Interface mutations in a nanobody designed against a YprB ribonuclease H-like protein

The target was a bacterial YprB ribonuclease H-like domain-containing protein, possibly a single domain of it, with this sequence: MEKSKNILVLDVETQKSFKEIGKSKAMSLSKLKVSVVCTYDYLPGEYASYEEKDMVKFEQRLQTADLLVGFNIRRFDMAVLQPYLFKTVDQLPVLDLLDDIEKARGHRASLDSVARATVKEGKSGDGVEALVLFKEGRMEELKKYCLDDVRLTKNVYEYGCREGKVYFTSTWDFKTYEIPVNWKQATSEFLQRKSALKTDFPTSLF

The binder was a 113-residue nanobody (VHH), which began as: QVQLQESGGGLVQAGGSLRLSCAASGNILSTNPAGWYRQAPGKEREFVAAISLASNTVYADSVKGRFTISRDNAKNTVYLQMNSLKPEDTAVYYCASDNGTYWGQGTQVTVSS

The two are predicted to dock like this:
């Protein structure tokens, strides 16, 4: 990115698994609870992490962003966040990187598989699951895990903006597929429409 | 048809305390953010406090440290505990939910000097 833009890349880790909250789709995601939210903020060019206690501060930044970028965030992360937010997630300007892959392939892909095929990077660390890290109180390791996902997401997003495509290696046939994406144009459109729809719920009636 | 109903207002001496309650028909207060607003005679309605579903809270600077918002999801109720009351806290207090889509009729709080 040649100039700082008001774009926030984000990822959410949870306190609970789907197994722990039951089987109903209608209720399950909002009950997972946030363990940590991690971001890359293009305006200052900085990573950040927010714990459950920091969600008011996080929402202040979230509501002022012109574009939110993430991997599977439209369905998952937004639903997990909603109980912590004063404004509905329905109006947030989201570019979900998984949407184009799902549309092209008819099935979902992991961030790790897309990142390995696209930018030749994968998750770092020793493979300990984020839920285990949270339950053992290993919060610094959990933040590192979450920041790593944000870094991979950022790198895939930038590649797709630059090259007009990303890649995915299927575990069923072991072939690598090229997925055309239009994230550069989508980004421009979000940035040009940014201010028309925003309100600040906690202070909107002052 | 959602209705919000405030209660617990009244007359209190400066330095005193009151606890306001907001009850809802249906589950609006247990499924949405909620807040308290107030309006003194001749003034615009102003924000007092808000609480998210996850119980994160925000307060106006004029009430920080004196007022506490809380919720009881089992009772579908939101509360405002008001301590160290001042005459300038005199107003009609309104409960609101869902980003101001639903409002109660208000309850009068009068703080005498």
């Amino acid at each position: 990115m040649e100039k700082s833009k008001n774009i926030l890349v984000l990822d959410v880790e949870t306190q609970k698994s789907f197994k722990e909250i039951g089987k109903s789709k209608a209720m399950s995601l909002s009950k997972l609870k946030v363990s940590v939210v991690c971001t890359y903020d293009y305006l200052p060019g900085e990573y950040a992490s927010y714990e459950e206690k920091d969600m008011v501060k996080f929402e202040q930044r979230l509501q002022t962003a012109d574009l939110l970028v993430g991997f599977n965030i439209r369905r998952f992360d937004m639903a997990v966040l909603q109980p912590y937010l004063f404004k509905t997630v329905d109006q947030l300007p989201v570019l979900d990187l998984l949407d184009d892959i799902e549309k092209a392939r008819g099935h979902r892909a992991s961030l790790d598989s897309v990142a390995r095929a696209t930018v030749k990077e994968g998750k770092s660390g020793d493979g300990v699951e984020a839920l285990v890290l949270f339950k053992e109180g290993r919060m610094e390791e959990l933040k590192k895990y979450c920041l790593d996902d944000v870094r991979l997401t950022k790198n895939v997003y930038e590649y797709g903006c630059r090259e007009g495509k990303v890649y995915f290696t299927s575990t069923w046939d072991f072939k690598t597929y090229e997925i055309p994406v239009n994230w550069k144009q989508a980004t421009s459109e979000f940035l040009q429409r940014k201010s028309a729809l925003k309100t600040d719920f906690p202070t909107s009636l002052f | 048809q959602v209705q919000l109903q405030e209660s617990g207002g009244g007359l209190v001496q400066a330095g005193g305390s009151l606890r306001l309650s907001c009850a809802a028909s249906g589950n609006i207060l247990s499924t949405n953010p909620a807040g308290w607003y107030r309006q003194a005679p001749g003034k615009e309605r102003e924000f007092v406090a808000a609480i998210s579903l996850a119980s994160n809270t925000v307060y106006a600077d004029s009430v920080k440290g004196r007022f506490t918002i809380s919720r009881d999801n089992a009772k579908n109720t939101v509360y405002l505990q008001m301590n160290s009351l001042k005459p300038e806290d005199t107003a009609v207090y309104y409960c609101a939910s869902d980003n101001g889509t639903y409002w109660g009729q208000g309850t009068q709080v009068t703080v005498s000097s």

The site comprised the target's helical residues Met55, Val56, Pro83 and Tyr84 and its loop residues Glu52, Leu85, Phe86, Lys87, Thr88, Pro202 and Thr203. The starting nanobody approached it mainly through CDR2, with Pro33 contributing from CDR1. Residues were numbered sequentially along each chain, not by an antibody scheme. All structures and binding effects described here were computed rather than measured. At each step, a script mutated the best design so far, and the variant was compared with that design.

Step 1. As a result of mutating Leu53 to Pro in CDR2 and Asn99 to Ile in CDR3, predicted affinity was lost. Leu53 had packed on the target's Pro83 and shared a backbone hydrogen bond with it, whereas Asn99 had only grazed the target's Thr199. The variant could not be placed reliably. Proline lacks an amide hydrogen and restricts the backbone, so it may have disturbed the pairing with Pro83, but neither mutation was tested alone. Both were dropped.

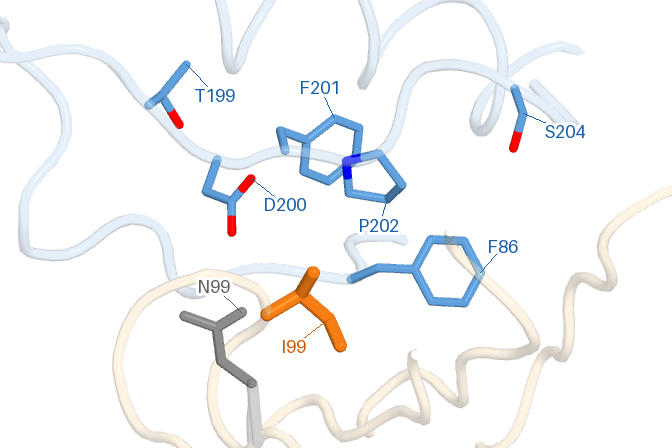
Binder Asn99 to Ile near target Thr199 and Phe201, with the old side chain gray, the new one orange and target residues blue. These views use one predicted model apiece and draw its polar contacts as dashes; the description keeps to bonds found in a majority of the models.

Step 2. The binder was modified in CDR2 by Ile51 to Phe and Val58 to Ile, and its predicted affinity fell sharply. Val58 had rested against the target's Val56 and Phe86, while Ile51 had scarcely reached Phe86. No dependable binding arrangement emerged. Both replacements added bulk, which might have crowded the interface or distorted the loop, although their effects could not be separated. Neither was kept.

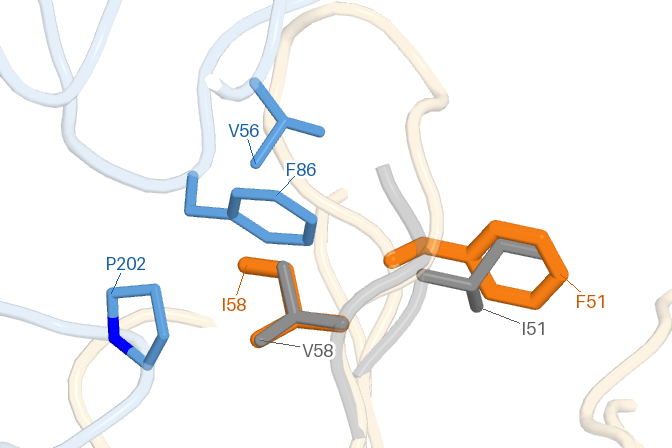
Binder Val58 to Ile and Ile51 to Phe near target Val56 and Phe86, with the variant laid onto the earlier design's pose.

Step 3. For Asn56 to Asp in CDR2, the model expected binding to weaken. The asparagine had hydrogen-bonded to the backbone of the target's Tyr84, and the variant's position on the target was uncertain. Aspartate has a similar shape but carries a negative charge, which plausibly suited this largely nonpolar surface poorly. The mutation was discarded.

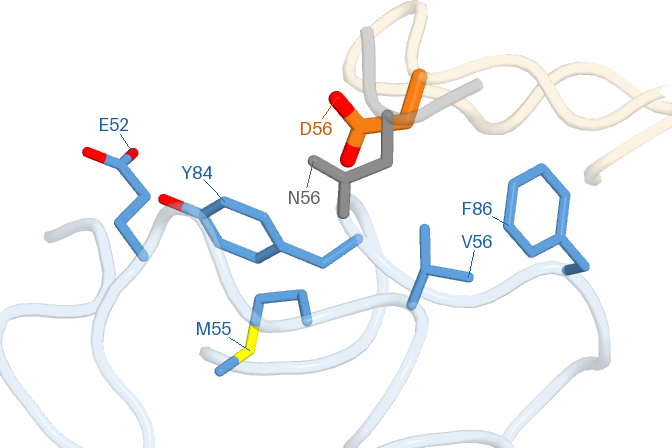
Binder Asn56 to Asp beside target Glu52, Met55 and Tyr84.

Step 4. The variant combining Ser52 to Gly and Asn56 to Val, both in CDR2, was predicted to bind far less tightly than the best design so far. Ser52 had lain against the target's Tyr84 and Phe86, and Asn56 had bonded to the Tyr84 backbone. The modelled complex was too uncertain to assign new contacts. Glycine removes a side chain and loosens a loop, and valine cannot form asparagine's hydrogen bond, so either might have contributed. The starting design remained in place.

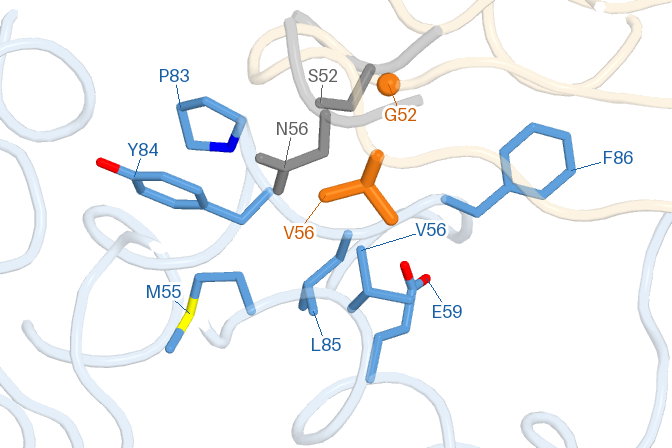
Binder Asn56 to Val and Ser52 to Gly near target Met55, Tyr84 and Phe86.

Step 5. According to the model, Asn56 to Ile likely enhanced binding. The binder gave up this residue's hydrogen bond to the Tyr84 backbone and instead packed against the target's Met55 and Tyr84. Covering these side chains with a sizeable hydrophobic group appeared to be worth more than the polar contact. The valine in step 4 may have been too short, or may have been undermined by the accompanying glycine. Ile56 was carried forward.

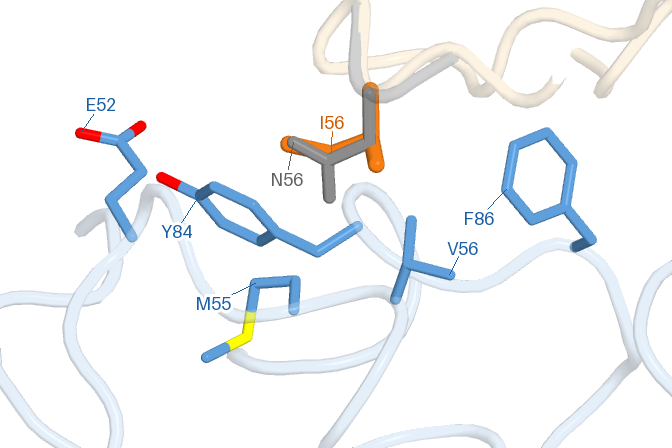
Binder Asn56 to Ile beside target Met55, Val56 and Tyr84.

Step 6. With Ser52 to Asn in CDR2 and Asp98 to Leu in CDR3, predicted affinity rose above that of the best design so far. Ser52, which by then hydrogen-bonded to the backbone of the target's Pro83, gave way to an asparagine that bonded to the Tyr84 backbone and still packed on Tyr84 and Phe86. Asp98 had made no lasting contact, whereas Leu98 met the target's Phe86 and Phe201. The binder shifted, and its Tyr37 exchanged the target's Phe206 for Phe201. The new hydrogen bond and the added nonpolar contact could each have helped, and both mutations were retained.

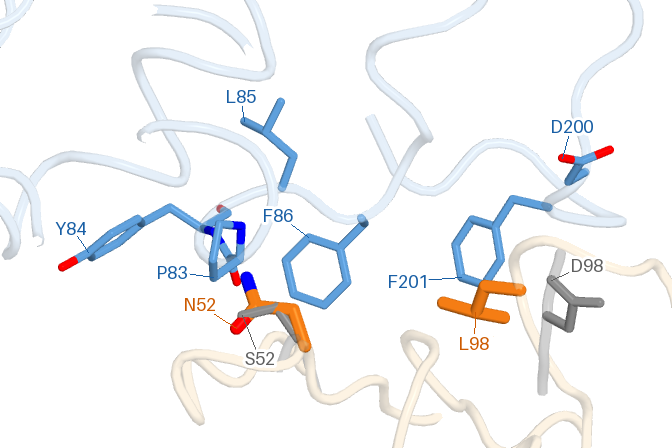
Binder Ser52 to Asn and Asp98 to Leu near target Tyr84, Phe86 and Phe201.

Step 7. As a result of Thr101 to Pro in CDR3, the binder gained predicted affinity. Neither residue touched the target consistently, and the binder's Tyr37 lost its contact with the target's Phe201, so the contacts did not explain the gain. Proline may have stiffened the loop in a useful shape. Pro101 joined the best design so far.

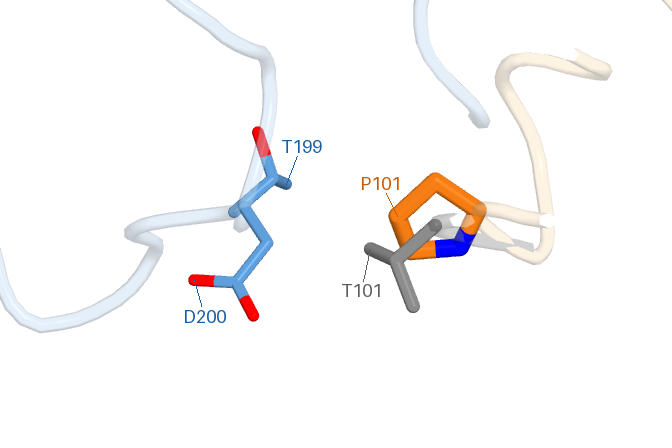
Binder Thr101 to Pro, shown with target Thr199 and Asp200.

Step 8. When the binder was modified by Ala50 to Phe in CDR2, its computed affinity fell. Alanine had packed on the target's Phe86. The phenylalanine kept that contact and reached the target's Phe206, as did the binder's Val58. The added contacts therefore brought no net benefit, perhaps because the large ring fitted awkwardly beside Phe86. Ala50 was kept.

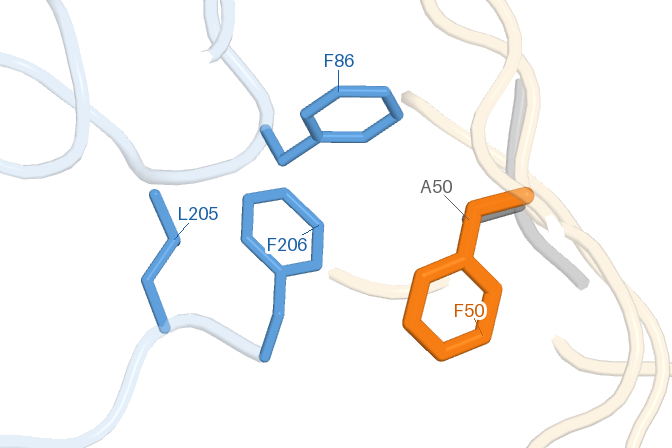
Binder Ala50 to Phe near target Phe86, Leu205 and Phe206.

Step 9. For Ile51 to Val in CDR2, the model expected binding to hold about level. Both residues merely brushed the target's Phe86, which suggested that this side chain contributed little directly and could tolerate slight shortening. The mutation was not adopted.

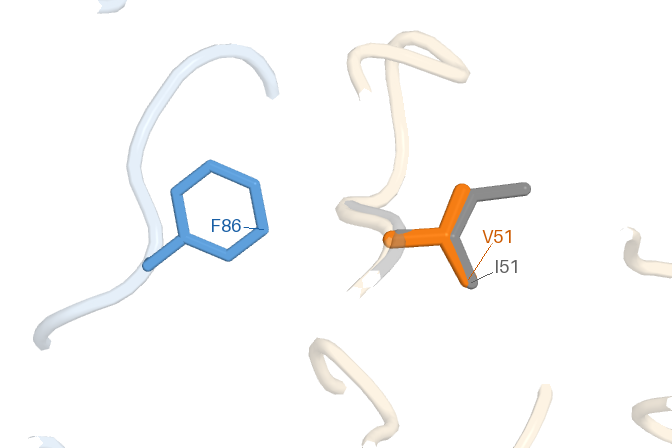
Binder Ile51 to Val near target Phe86.

Step 10. The Asn52 to Gln variant was predicted to bind much less tightly than the best design so far. Asn52 had hydrogen-bonded to the backbone of the target's Tyr84 while fitting against Tyr84, Leu85 and Phe86. With glutamine, no trustworthy complex was obtained. The amide group was unchanged but sat a methylene farther out, so the position appeared to be sensitive to length. Asn52 stayed.

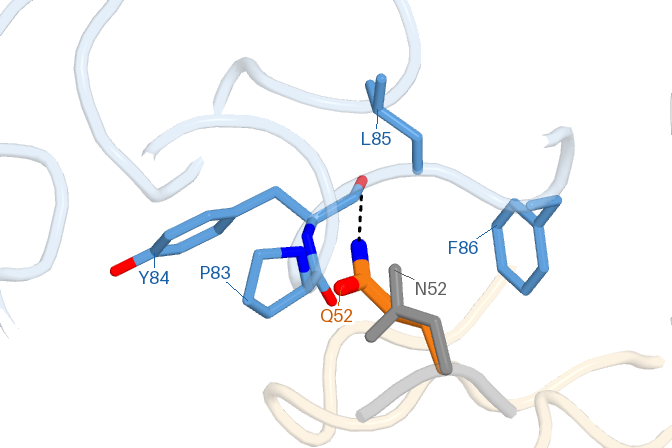
Binder Asn52 to Gln beside target Tyr84, Leu85 and Phe86.

Step 11. From the model's account, Ala54 to Arg in CDR2 together with Leu98 to Asp in CDR3 likely diminished binding greatly. Ala54 had packed on the target's Tyr84 and shared a backbone hydrogen bond with Pro83. Arg54 preserved both and also packed on the target's Pro83 and Lys33, bringing its positive charge close to that of the lysine. Leu98, by then only skimming the target's Phe86, became an aspartate that contacted Lys87 and Phe201 and bonded to the Thr88 backbone. The binder moved, its Tyr37 met Phe201, and its Ile56 left Met55. Charge repulsion and the lost hydrophobic contact were plausible causes, but neither mutation could be singled out. Both were rejected.

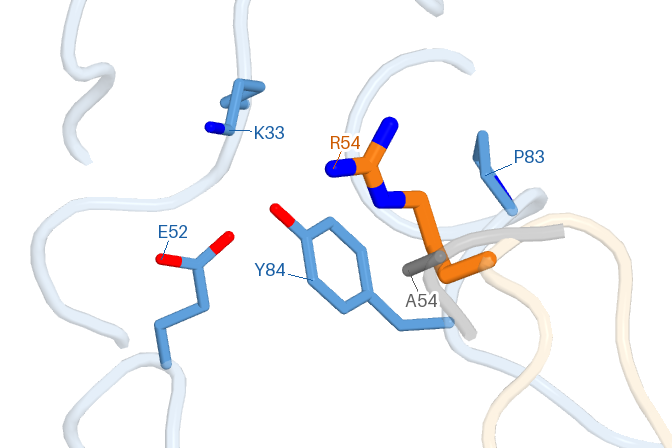
Binder Ala54 to Arg near target Lys33, Pro83 and Tyr84.

Step 12. With Pro33 to Val in CDR1 and Ala54 to Trp in CDR2, predicted affinity sank far below that of the best design so far. Val33 packed on the target's Phe86, as the proline had. Trp54 kept alanine's contacts and added packing on the target's Lys33 and Pro83, while the binder's Tyr37 reached the target's Phe206. No lost contact accounted for the decline, which might have reflected crowding by tryptophan or a less rigid CDR1. The pair was set aside.

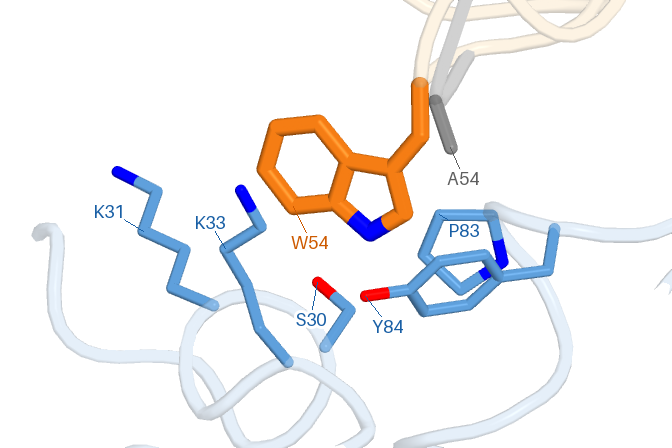
Binder Ala54 to Trp near target Lys33, Pro83 and Tyr84.

Step 13. As a result of Leu98 to Arg, predicted affinity declined. Leucine's light touch on the target's Phe86 was replaced by packing on Thr88 and Phe206, with no salt bridge. An unpaired charge may have been costly beside these aromatic residues, consistent with the poorer showing of designs carrying aspartate here. Leu98 was retained.

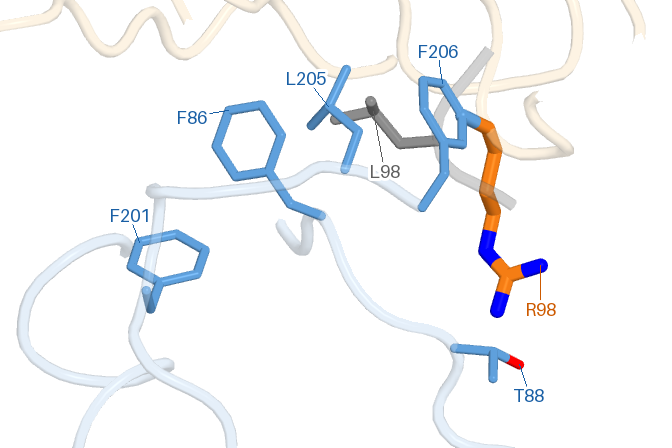
Binder Leu98 to Arg near target Phe86, Thr88 and Phe206.

Step 14. The binder was modified by Ala54 to Tyr alone, and its modelled affinity dropped. Tyrosine maintained the backbone bond to the target's Pro83 and the packing on Tyr84. It also lay against the target's Lys33 and Pro83 and hydrogen-bonded to the Ser30 backbone. These additions did not explain the loss, but together with the arginine and tryptophan variants, the result suggested that bulk was unwelcome here. Ala54 remained.

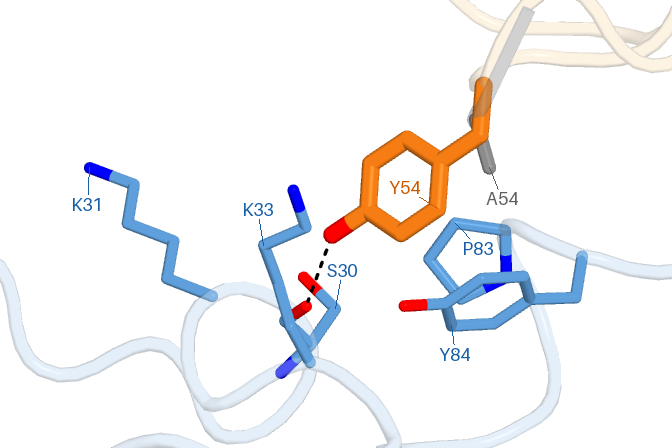
Binder Ala54 to Tyr near target Ser30, Lys33 and Tyr84.

Step 15. For Ile56 to Ala, the model expected binding to fall steeply. Isoleucine had packed across the target's Met55, Tyr84 and Phe86, whereas alanine made only glancing contact with the target's Val56 and Phe86. A new contact between the binder's Tyr37 and the target's Phe206 did not compensate. As in step 5, this position seemed to need enough hydrophobic volume to cover the patch, and Ile56 was kept.

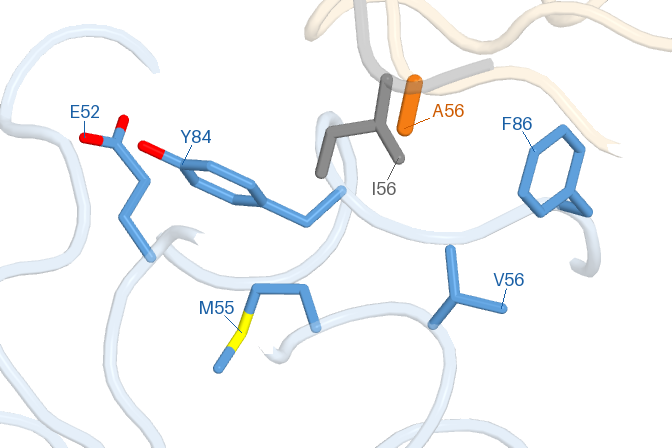
Binder Ile56 to Ala near target Met55, Tyr84 and Phe86.

Step 16. The variant carrying Asn52 to Thr and Ala54 to Leu was predicted to bind less tightly than the best design so far. Thr52 still packed on the target's Tyr84, Leu85 and Phe86, but its hydrogen bond went to the backbone of Pro83 instead of Tyr84, as serine's had. Leu54 added packing on Pro83 to alanine's contacts, and the binder's Ile56 lost touch with Phe86. Either the redirected bond or the extra bulk could have been responsible, and neither mutation was taken up.

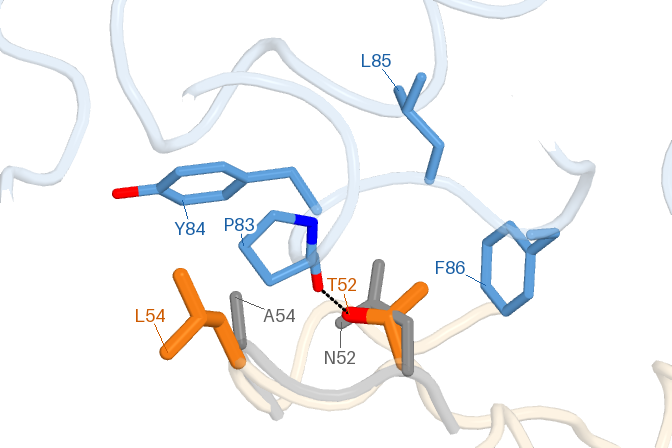
Binder Asn52 to Thr and Ala54 to Leu beside target Pro83, Tyr84 and Phe86.

The best design overall was that of step 7, which carried Ser52 to Asn, Asn56 to Ile, Asp98 to Leu and Thr101 to Pro. Its interface was modelled with confidence, and it was predicted to bind far better than the starting nanobody. Its sequence was: QVQLQESGGGLVQAGGSLRLSCAASGNILSTNPAGWYRQAPGKEREFVAAINLASITVYADSVKGRFTISRDNAKNTVYLQMNSLKPEDTAVYYCASLNGPYWGQGTQVTVSS

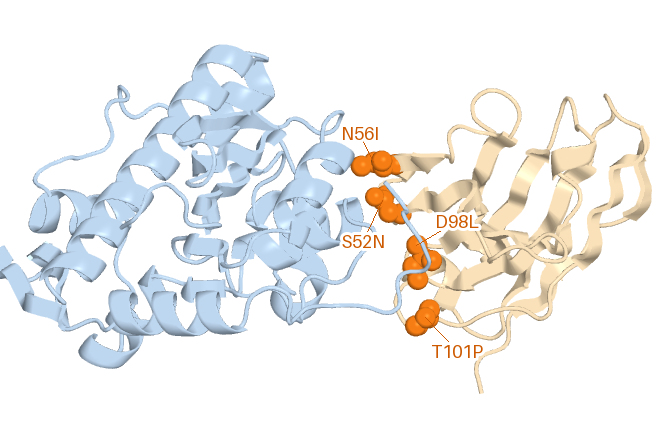
The final complex, with the target pale blue, the binder pale orange and side chains that differ from the start as orange spheres.

The predictions favored a binder whose CDR2 fitted closely along the target's Pro83 to Phe86 segment. Binder Pro33, Ala50, Asn52, Ile56 and Val58 gathered around Phe86, while the backbones of Leu53 and Ala54 hydrogen-bonded to Pro83. The clearest preferences were for a substantial aliphatic side chain at binder position 56, with isoleucine covering Met55, Tyr84 and Phe86, and for a short amide at 52, with asparagine reaching the Tyr84 backbone. Alanine was preferred at 50 and 54, and either isoleucine or valine served at 51. In CDR3, the predictions favored nonpolar leucine at 98 and proline at 101, although neither belonged to the core of the final interface.

The predictions argued against charge or a very small side chain at binder position 56, a longer amide at 52, charge at 98, and large side chains at 50 or 54, even when these added contacts. Proline at 53, glycine at 52, valine at 33 and added bulk at 51 or 58 appeared only in unfavorable pairs, and so warranted caution on weaker evidence.